The target was the PH domain of rat PH and SEC7 domain-containing protein 1: AVYKHGALVRKVHADPDCRKTPRGKRGWKSFHGILKGMILYLQKEEYQPGKALSEAELKNAISIHHALATRASDYSKRPHVFYLRTADWRVFLFQAPSLEQMQSWITRINVVAA

The starting binder was a nanobody of 121 residues: QVQLVETGGGLVQPGGSLRLSCTASGFTFRSYFMNWVRQAPGKGLEWLSSIAGFSSESTYADSVKGRFTISRDNAKNTLYLQMNSLQPDDTAVYFCARGEGWGVIEELDYWGQGTQVTVSS

The predicted pose of the binder on its target:
Amino acid sequence: AVYKHGALVRKVHADPDCRKTPRGKRGWKSFHGILKGMILYLQKEEYQPGKALSEAELKNAISIHHALATRASDYSKRPHVFYLRTADWRVFLFQAPSLEQMQSWITRINVVAA
Amino acid sequence: QVQLVETGGGLVQPGGSLRLSCTASGFTFRSYFMNWVRQAPGKGLEWLSSIAGFSSESTYADSVKGRFTISRDNAKNTLYLQMNSLQPDDTAVYFCARGEGWGVIEELDYWGQGTQVTVSS
Repeated sequence: AVYKHGALVRKVHADPDCRKTPRGKRGWKSFHGILKGMILYLQKEEYQPGKALSEAELKNAISIHHALATRASDYSKRPHVFYLRTADWRVFLFQAPSLEQMQSWITRINVVAA
Repeated sequence: QVQLVETGGGLVQPGGSLRLSCTASGFTFRSYFMNWVRQAPGKGLEWLSSIAGFSSESTYADSVKGRFTISRDNAKNTLYLQMNSLQPDDTAVYFCARGEGWGVIEELDYWGQGTQVTVSS
């Protein structure tokens, strides 16, 4: 079942192998986010219920298992930003369209991750 | 080469309406957030609205919420701003600009030359 979907903008913040993501690949990129099962899918197309995801869409997916989403109150360059810290030590920033949506994403992700 | 061209500005009386257009070229339009920003005489830049590239999801500054509507036609590479209930303090140069995300003027990378909107009786 889909727990939540909507527009998200993502920035890669940290890489678990201690190698820095190249500068041109660290910027904010827009996606349609879909929280389904234990996975946050990030795709370049609007969500279509029932449509199978392509291989390219699946490679952007993030496992939420044992992850933690928190408000990025130390990040002031954009409004409505939260961190996502994954079990494999990756860290992402996400921007939501509003404070309400940011809080909803945080809550839904953390419920699934528990 | 990225190019953004605004049209549709002009003189309108208070309470009137205008529709601005911005034609984009030189990039994959549907992949980017598009934004409207204005600059009133003697003032700084004011972000007005953003719209996501793949969806119609949009956000607005409080000063224009309910009066202005951002939209886009990805087949025509065109961004729109419908402005209703215009008042004299809406007088400004209106810019379209490309970016990634909502409400982030400092991260807009390409701008049009702007179109003048004057609201006066």

Residues are numbered sequentially along each chain, without an antibody numbering scheme. Every structure and binding effect described here was computed, and none was measured.

The site spanned several target strands and their neighbouring loops. From the binder's CDR3, W102 lay across a largely nonpolar patch formed by target A7, V9, Q95, A96 and P97, and its backbone hydrogen-bonded to Q95. Binder E100 rested against target W28 and hydrogen-bonded to target S30 and R78. That arginine also met binder V104 and formed a salt bridge with binder E107. In CDR1, F33 covered target V9 and S30, while in CDR2, E57 hydrogen-bonded to the backbone of target A7 and T59 touched target P97.

A52F/V104D versus the starting design: the predicted advantage went to the starting design. Binder A52, in CDR2, had only grazed target A7, while V104 had leaned on target R78. An aspartate might have paired with that arginine, but the variant could not be placed reliably on the target, and neither substitution could be blamed alone.

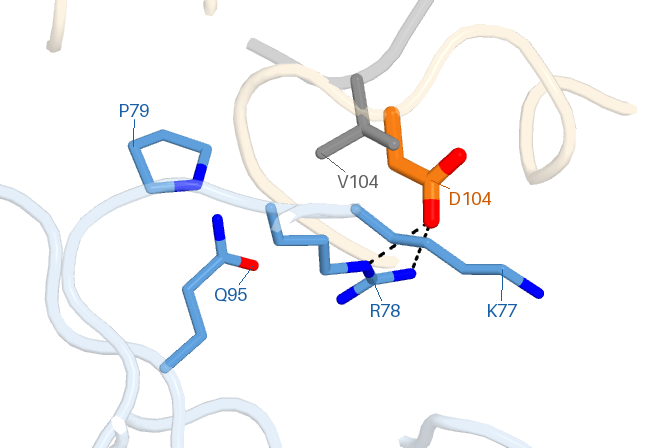
V104D near target K77, R78, P79 and Q95, with the old side chain gray, the new one orange and target residues blue. These views use one predicted model apiece and draw its polar contacts as dashes; the description keeps to bonds found in a majority of the models.

F54A/W102F gave a weaker predicted binder than the starting design. Both substitutions removed aromatic surface, one where CDR2 brushed target S30 and the K44 to E46 loop, the other over the nonpolar patch. With no dependable model of the complex, the cause stayed open.

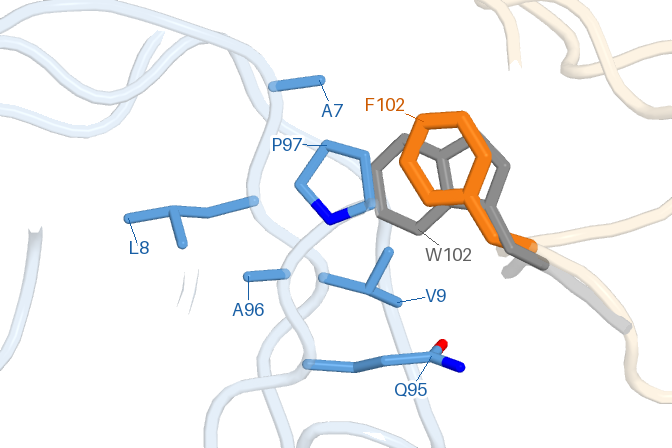
W102F beside target A7, V9, Q95, A96 and P97.

For the F33M/W102F variant, predicted affinity improved, making it the best design so far. Binder F102 kept the tryptophan's contacts and backbone hydrogen bond, so a single ring appeared sufficient for the patch. Binder M33 stayed against target S30 but left V9, and binder E100 gained contact with target K29. A flexible methionine may have fitted more easily than a rigid ring, though this comparison did not separate the substitutions.

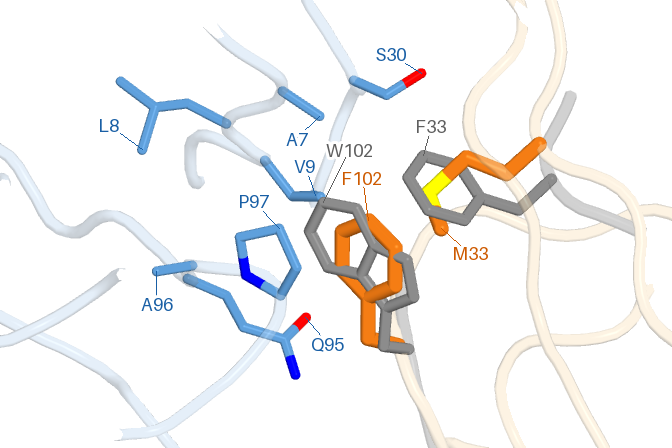
F33M and W102F with target A7, V9, S30, Q95 and P97.

The S56T/V104P variant's predicted affinity fell sharply below that of the best design so far, and no convincing bound arrangement emerged. Binder S56 had been at the fringe of target H32, and V104 against target R78. Proline restricts the backbone and could have distorted CDR3, but the threonine in CDR2 may also have contributed.

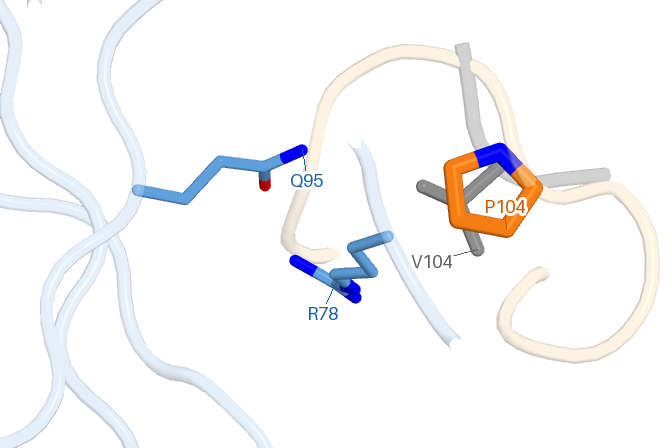
V104P beside target R78 and Q95.

A52L versus the best design so far: the predicted advantage went to the variant, and L52 was carried forward. Where alanine had scarcely reached target A7, leucine settled against it, probably filling spare room with nonpolar surface. Other contacts shifted too. Binder F54 gained target S30 and gave up target E46 to binder S55, binder E100 traded target K29 for W28, and binder F102 lost target A7.

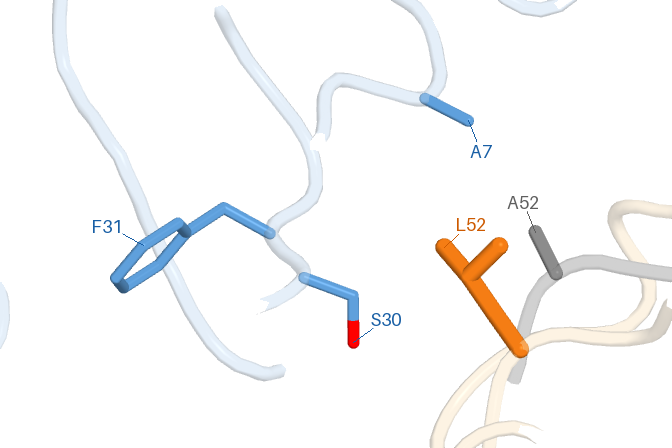
A52L with target A7, S30 and F31.

E100D made a worse binder in the prediction. The aspartate kept the charge and the hydrogen bonds to target S30 and R78, but lay against target K29 instead of W28. Glutamate's extra methylene therefore seemed useful, perhaps letting it reach S30 comfortably while touching the tryptophan.

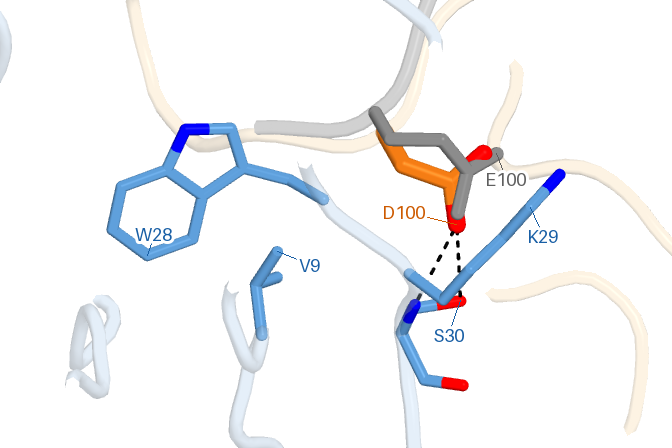
E100D with target V9, W28, K29 and S30.

For the S55Y/E100R variant, modelled affinity declined steeply, and its position on the target was uncertain. Binder S55 had touched target E46, and E100 had hydrogen-bonded to both the side chain and backbone of target S30. Arginine cannot accept hydrogen bonds as a carboxylate does, a plausible cost, although the bulky tyrosine was not tested separately.

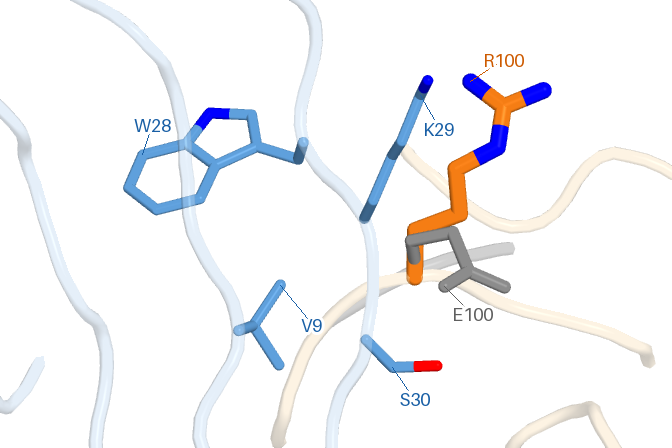
E100R with target V9, W28, K29 and S30.

The G101A/E107R variant's computed affinity decreased greatly. The salt bridge from binder E107 to target R78 gave way to a positive charge near target K77 and R78, suggesting repulsion. Binder A101, like the glycine before it, made only glancing contact. Farther away, CDR2 lost contacts with target S30 and E46.

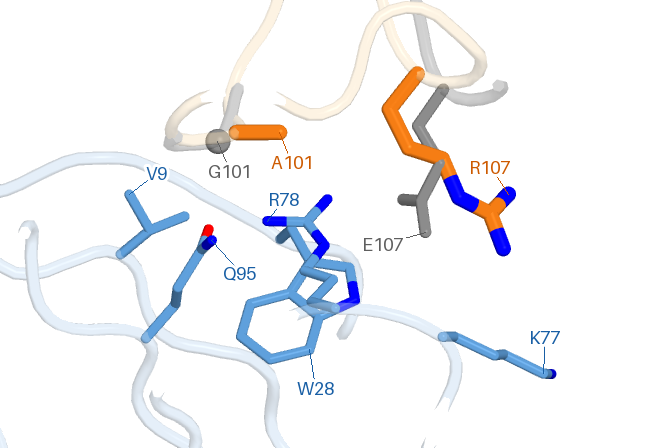
G101A and E107R with target V9, K77, R78 and Q95.

F102W versus the best design so far was a predicted tie, so F102 stayed. The restored tryptophan added contacts with target A7 and L8 without an evident benefit. Either ring apparently served, which hinted that F33M had mattered in the earlier gain, although L52 had been added since.

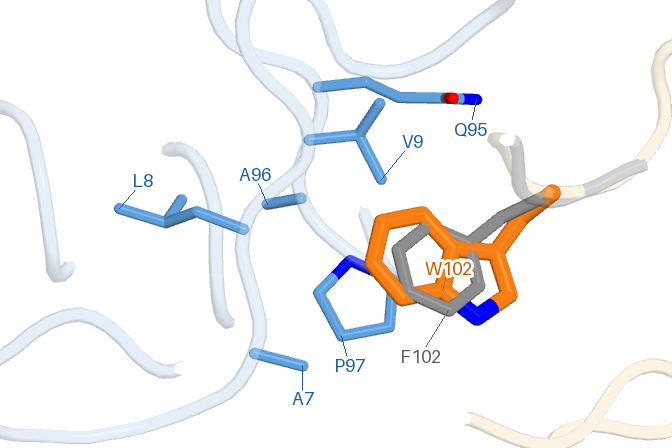
F102W with target A7, L8, V9, Q95, A96 and P97.

G101I/E107W produced a far worse predicted binder, with no trustworthy placement on the target. It removed the acid that paired with target R78 and put a branched side chain at a CDR3 glycine close to target V9, R78 and Q95. Lost charge pairing and crowding were both possible causes.

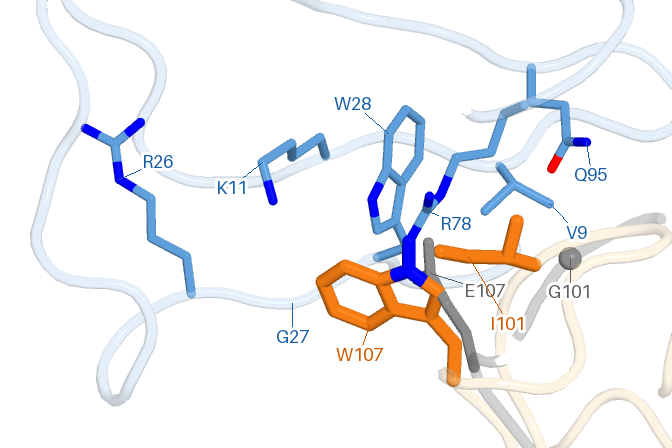
G101I and E107W with target V9, W28, R78 and Q95.

For the F54L/S56T variant, expected affinity held about steady, and neither substitution was kept. Binder L54 retained target K44 and E45 but lost the phenylalanine's contacts with target S30, F31 and H32, suggesting that the ring was dispensable. Binder T56, like the serine, only skimmed target E46.

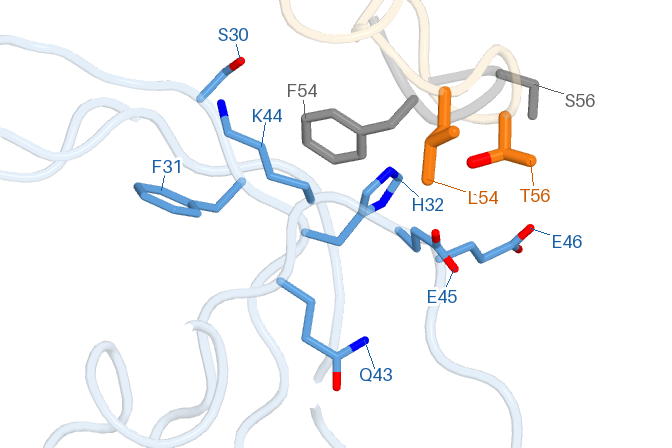
F54L and S56T with target S30, F31, H32, K44, E45 and E46.

The M33L/F102I variant's predicted affinity dropped a long way, and the complex could not be modelled with confidence. Binder M33 had met target S30, and F102 had spread over target V9, Q95, A96 and P97. Branched aliphatic side chains may have matched these surfaces poorly, at either position or both.

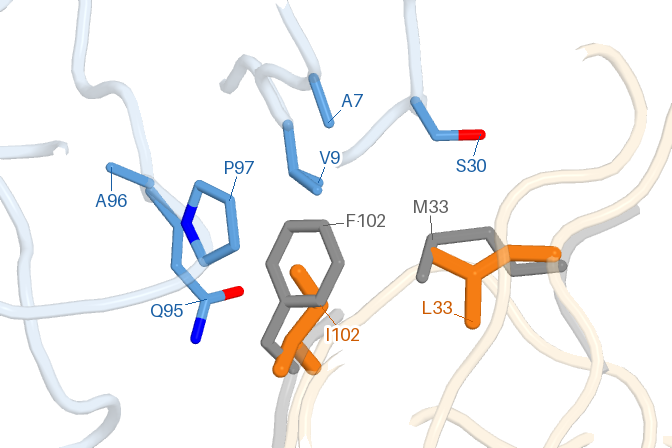
M33L and F102I with target V9, S30, Q95, A96 and P97.

E57D/E106D versus the best design so far: the prediction favored the variant, and both substitutions were kept. Binder E57 had by then acquired a hydrogen bond to target H32. D57 preserved it and still touched target A7, but lost the contact with target G6 and the bond to the A7 backbone. Binder residue 106, in CDR3, had no lasting target contact in either form. The contacts did not explain the gain.

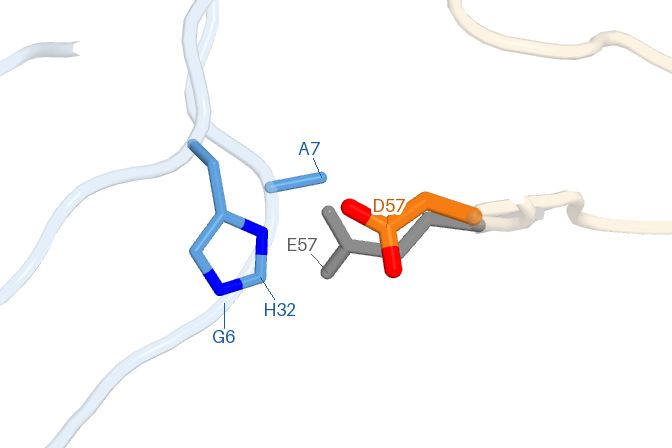
E57D with target G6, A7 and H32.

M33D/F102V was computed to be a much poorer binder, and no reliable complex was obtained. Valine offered far less surface to the patch around target V9 and P97, while aspartate put a charge where methionine had lain against target S30. Either could have been costly.

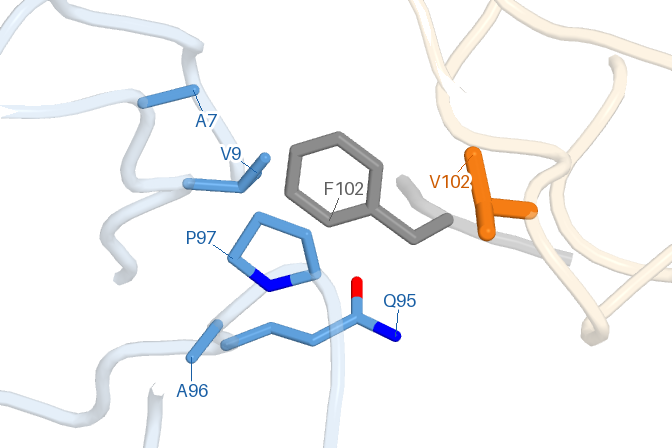
F102V, with the variant laid onto the earlier design's pose, beside target A7, V9, Q95, A96 and P97.

For the F102M variant, predicted affinity declined heavily. Methionine kept target V9, Q95 and P97 and the backbone hydrogen bond, but lost target A96. Binder M33 left target S30, binder D57 shifted its hydrogen bond from target H32 to the A7 backbone, and the salt bridge from binder E107 to target R78 disappeared. This single substitution suggested that the aromatic ring helped seat the wider interface.

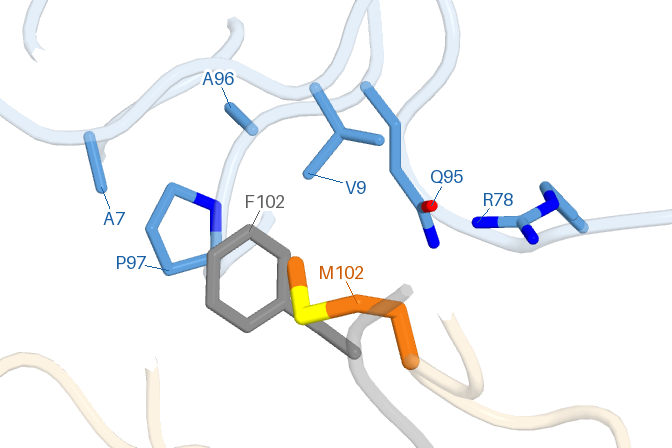
F102M with target V9, R78, Q95, A96 and P97.

The S55R/F102Y variant's modelled affinity decreased. Binder Y102 reproduced the phenylalanine's contacts, and binder position 55 had no stable partner before or after, so the contacts offered no explanation. A hydroxyl on a nonpolar patch can be unfavorable, but the added charge could not be excluded.

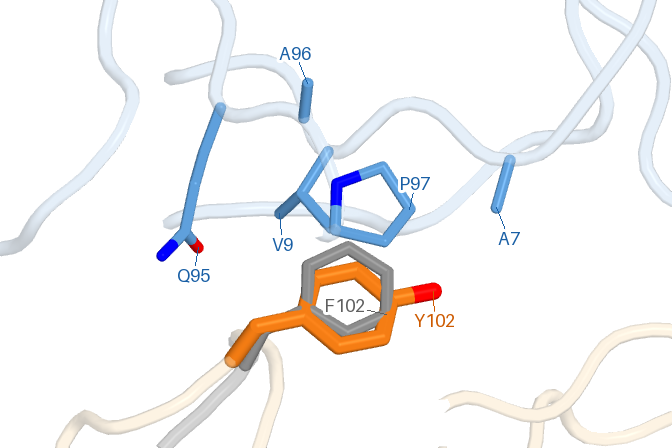
F102Y with target A7, V9, Q95, A96 and P97.

S31G/F54A versus the best design so far: the predicted advantage went to the variant, and both substitutions were adopted. Binder G31, in CDR1, remained at the edge of target K44. Binder A54 kept target K44 and E45 while releasing target F31 and H32. Meanwhile binder L52 reached target S30 and F31, and binder R30 formed a salt bridge with target E45. Smaller residues may have let these neighbours approach. F54A had earlier been part of a losing pair, so any benefit from it may have depended on the surrounding sequence.

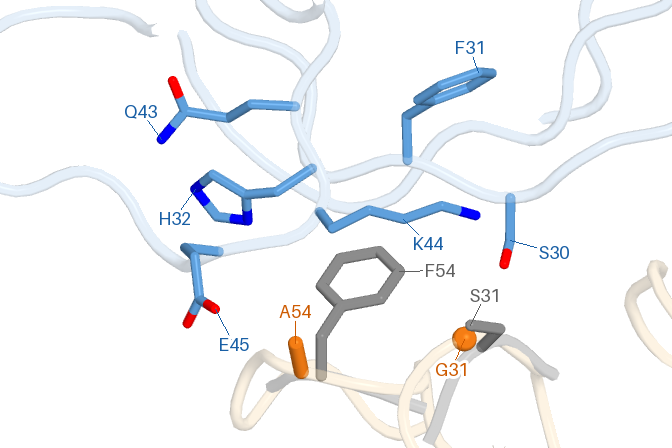
S31G and F54A with target S30, F31, H32, K44 and E45.

That variant was the best overall, carrying S31G/F33M/A52L/F54A/E57D/W102F/E106D. It was predicted to bind far better than the starting design, with moderate confidence in the modelled interface. Its sequence was: QVQLVETGGGLVQPGGSLRLSCTASGFTFRGYMMNWVRQAPGKGLEWLSSILGASSDSTYADSVKGRFTISRDNAKNTLYLQMNSLQPDDTAVYFCARGEGFGVIDELDYWGQGTQVTVSS

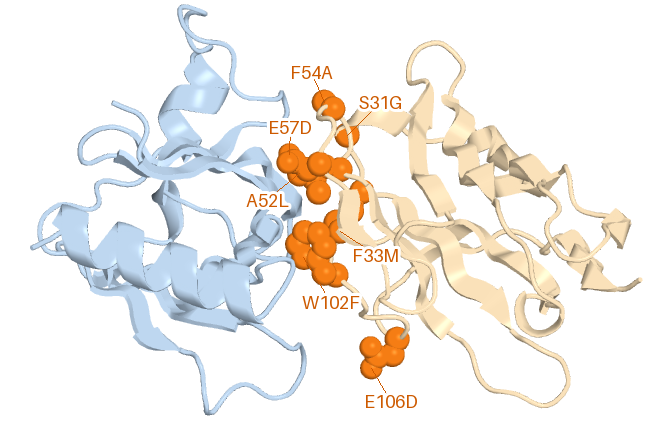
The final complex, with the target pale blue, the binder pale orange and side chains that differ from the start as orange spheres.

Against this target, the predictions favored an aromatic ring at binder position 102, either phenylalanine or tryptophan, over target V9, Q95, A96 and P97. They favored glutamate over aspartate at binder 100, beside target W28 and S30, and designs that kept binder E107 and V104 against target R78. Leucine at binder 52 suited target A7. Methionine at binder 33, aspartate at 57 and 106, and small residues at 31 and 54 were supported only as parts of pairs, with the small residues accompanying a salt bridge from binder R30 to target E45.

The clearest thing to avoid was a nonaromatic residue at binder 102. Variants with arginine at binder 100 or 107, a larger residue in place of G101, or proline at 104 were also predicted to bind far worse, although each carried a second substitution that may have shared the responsibility.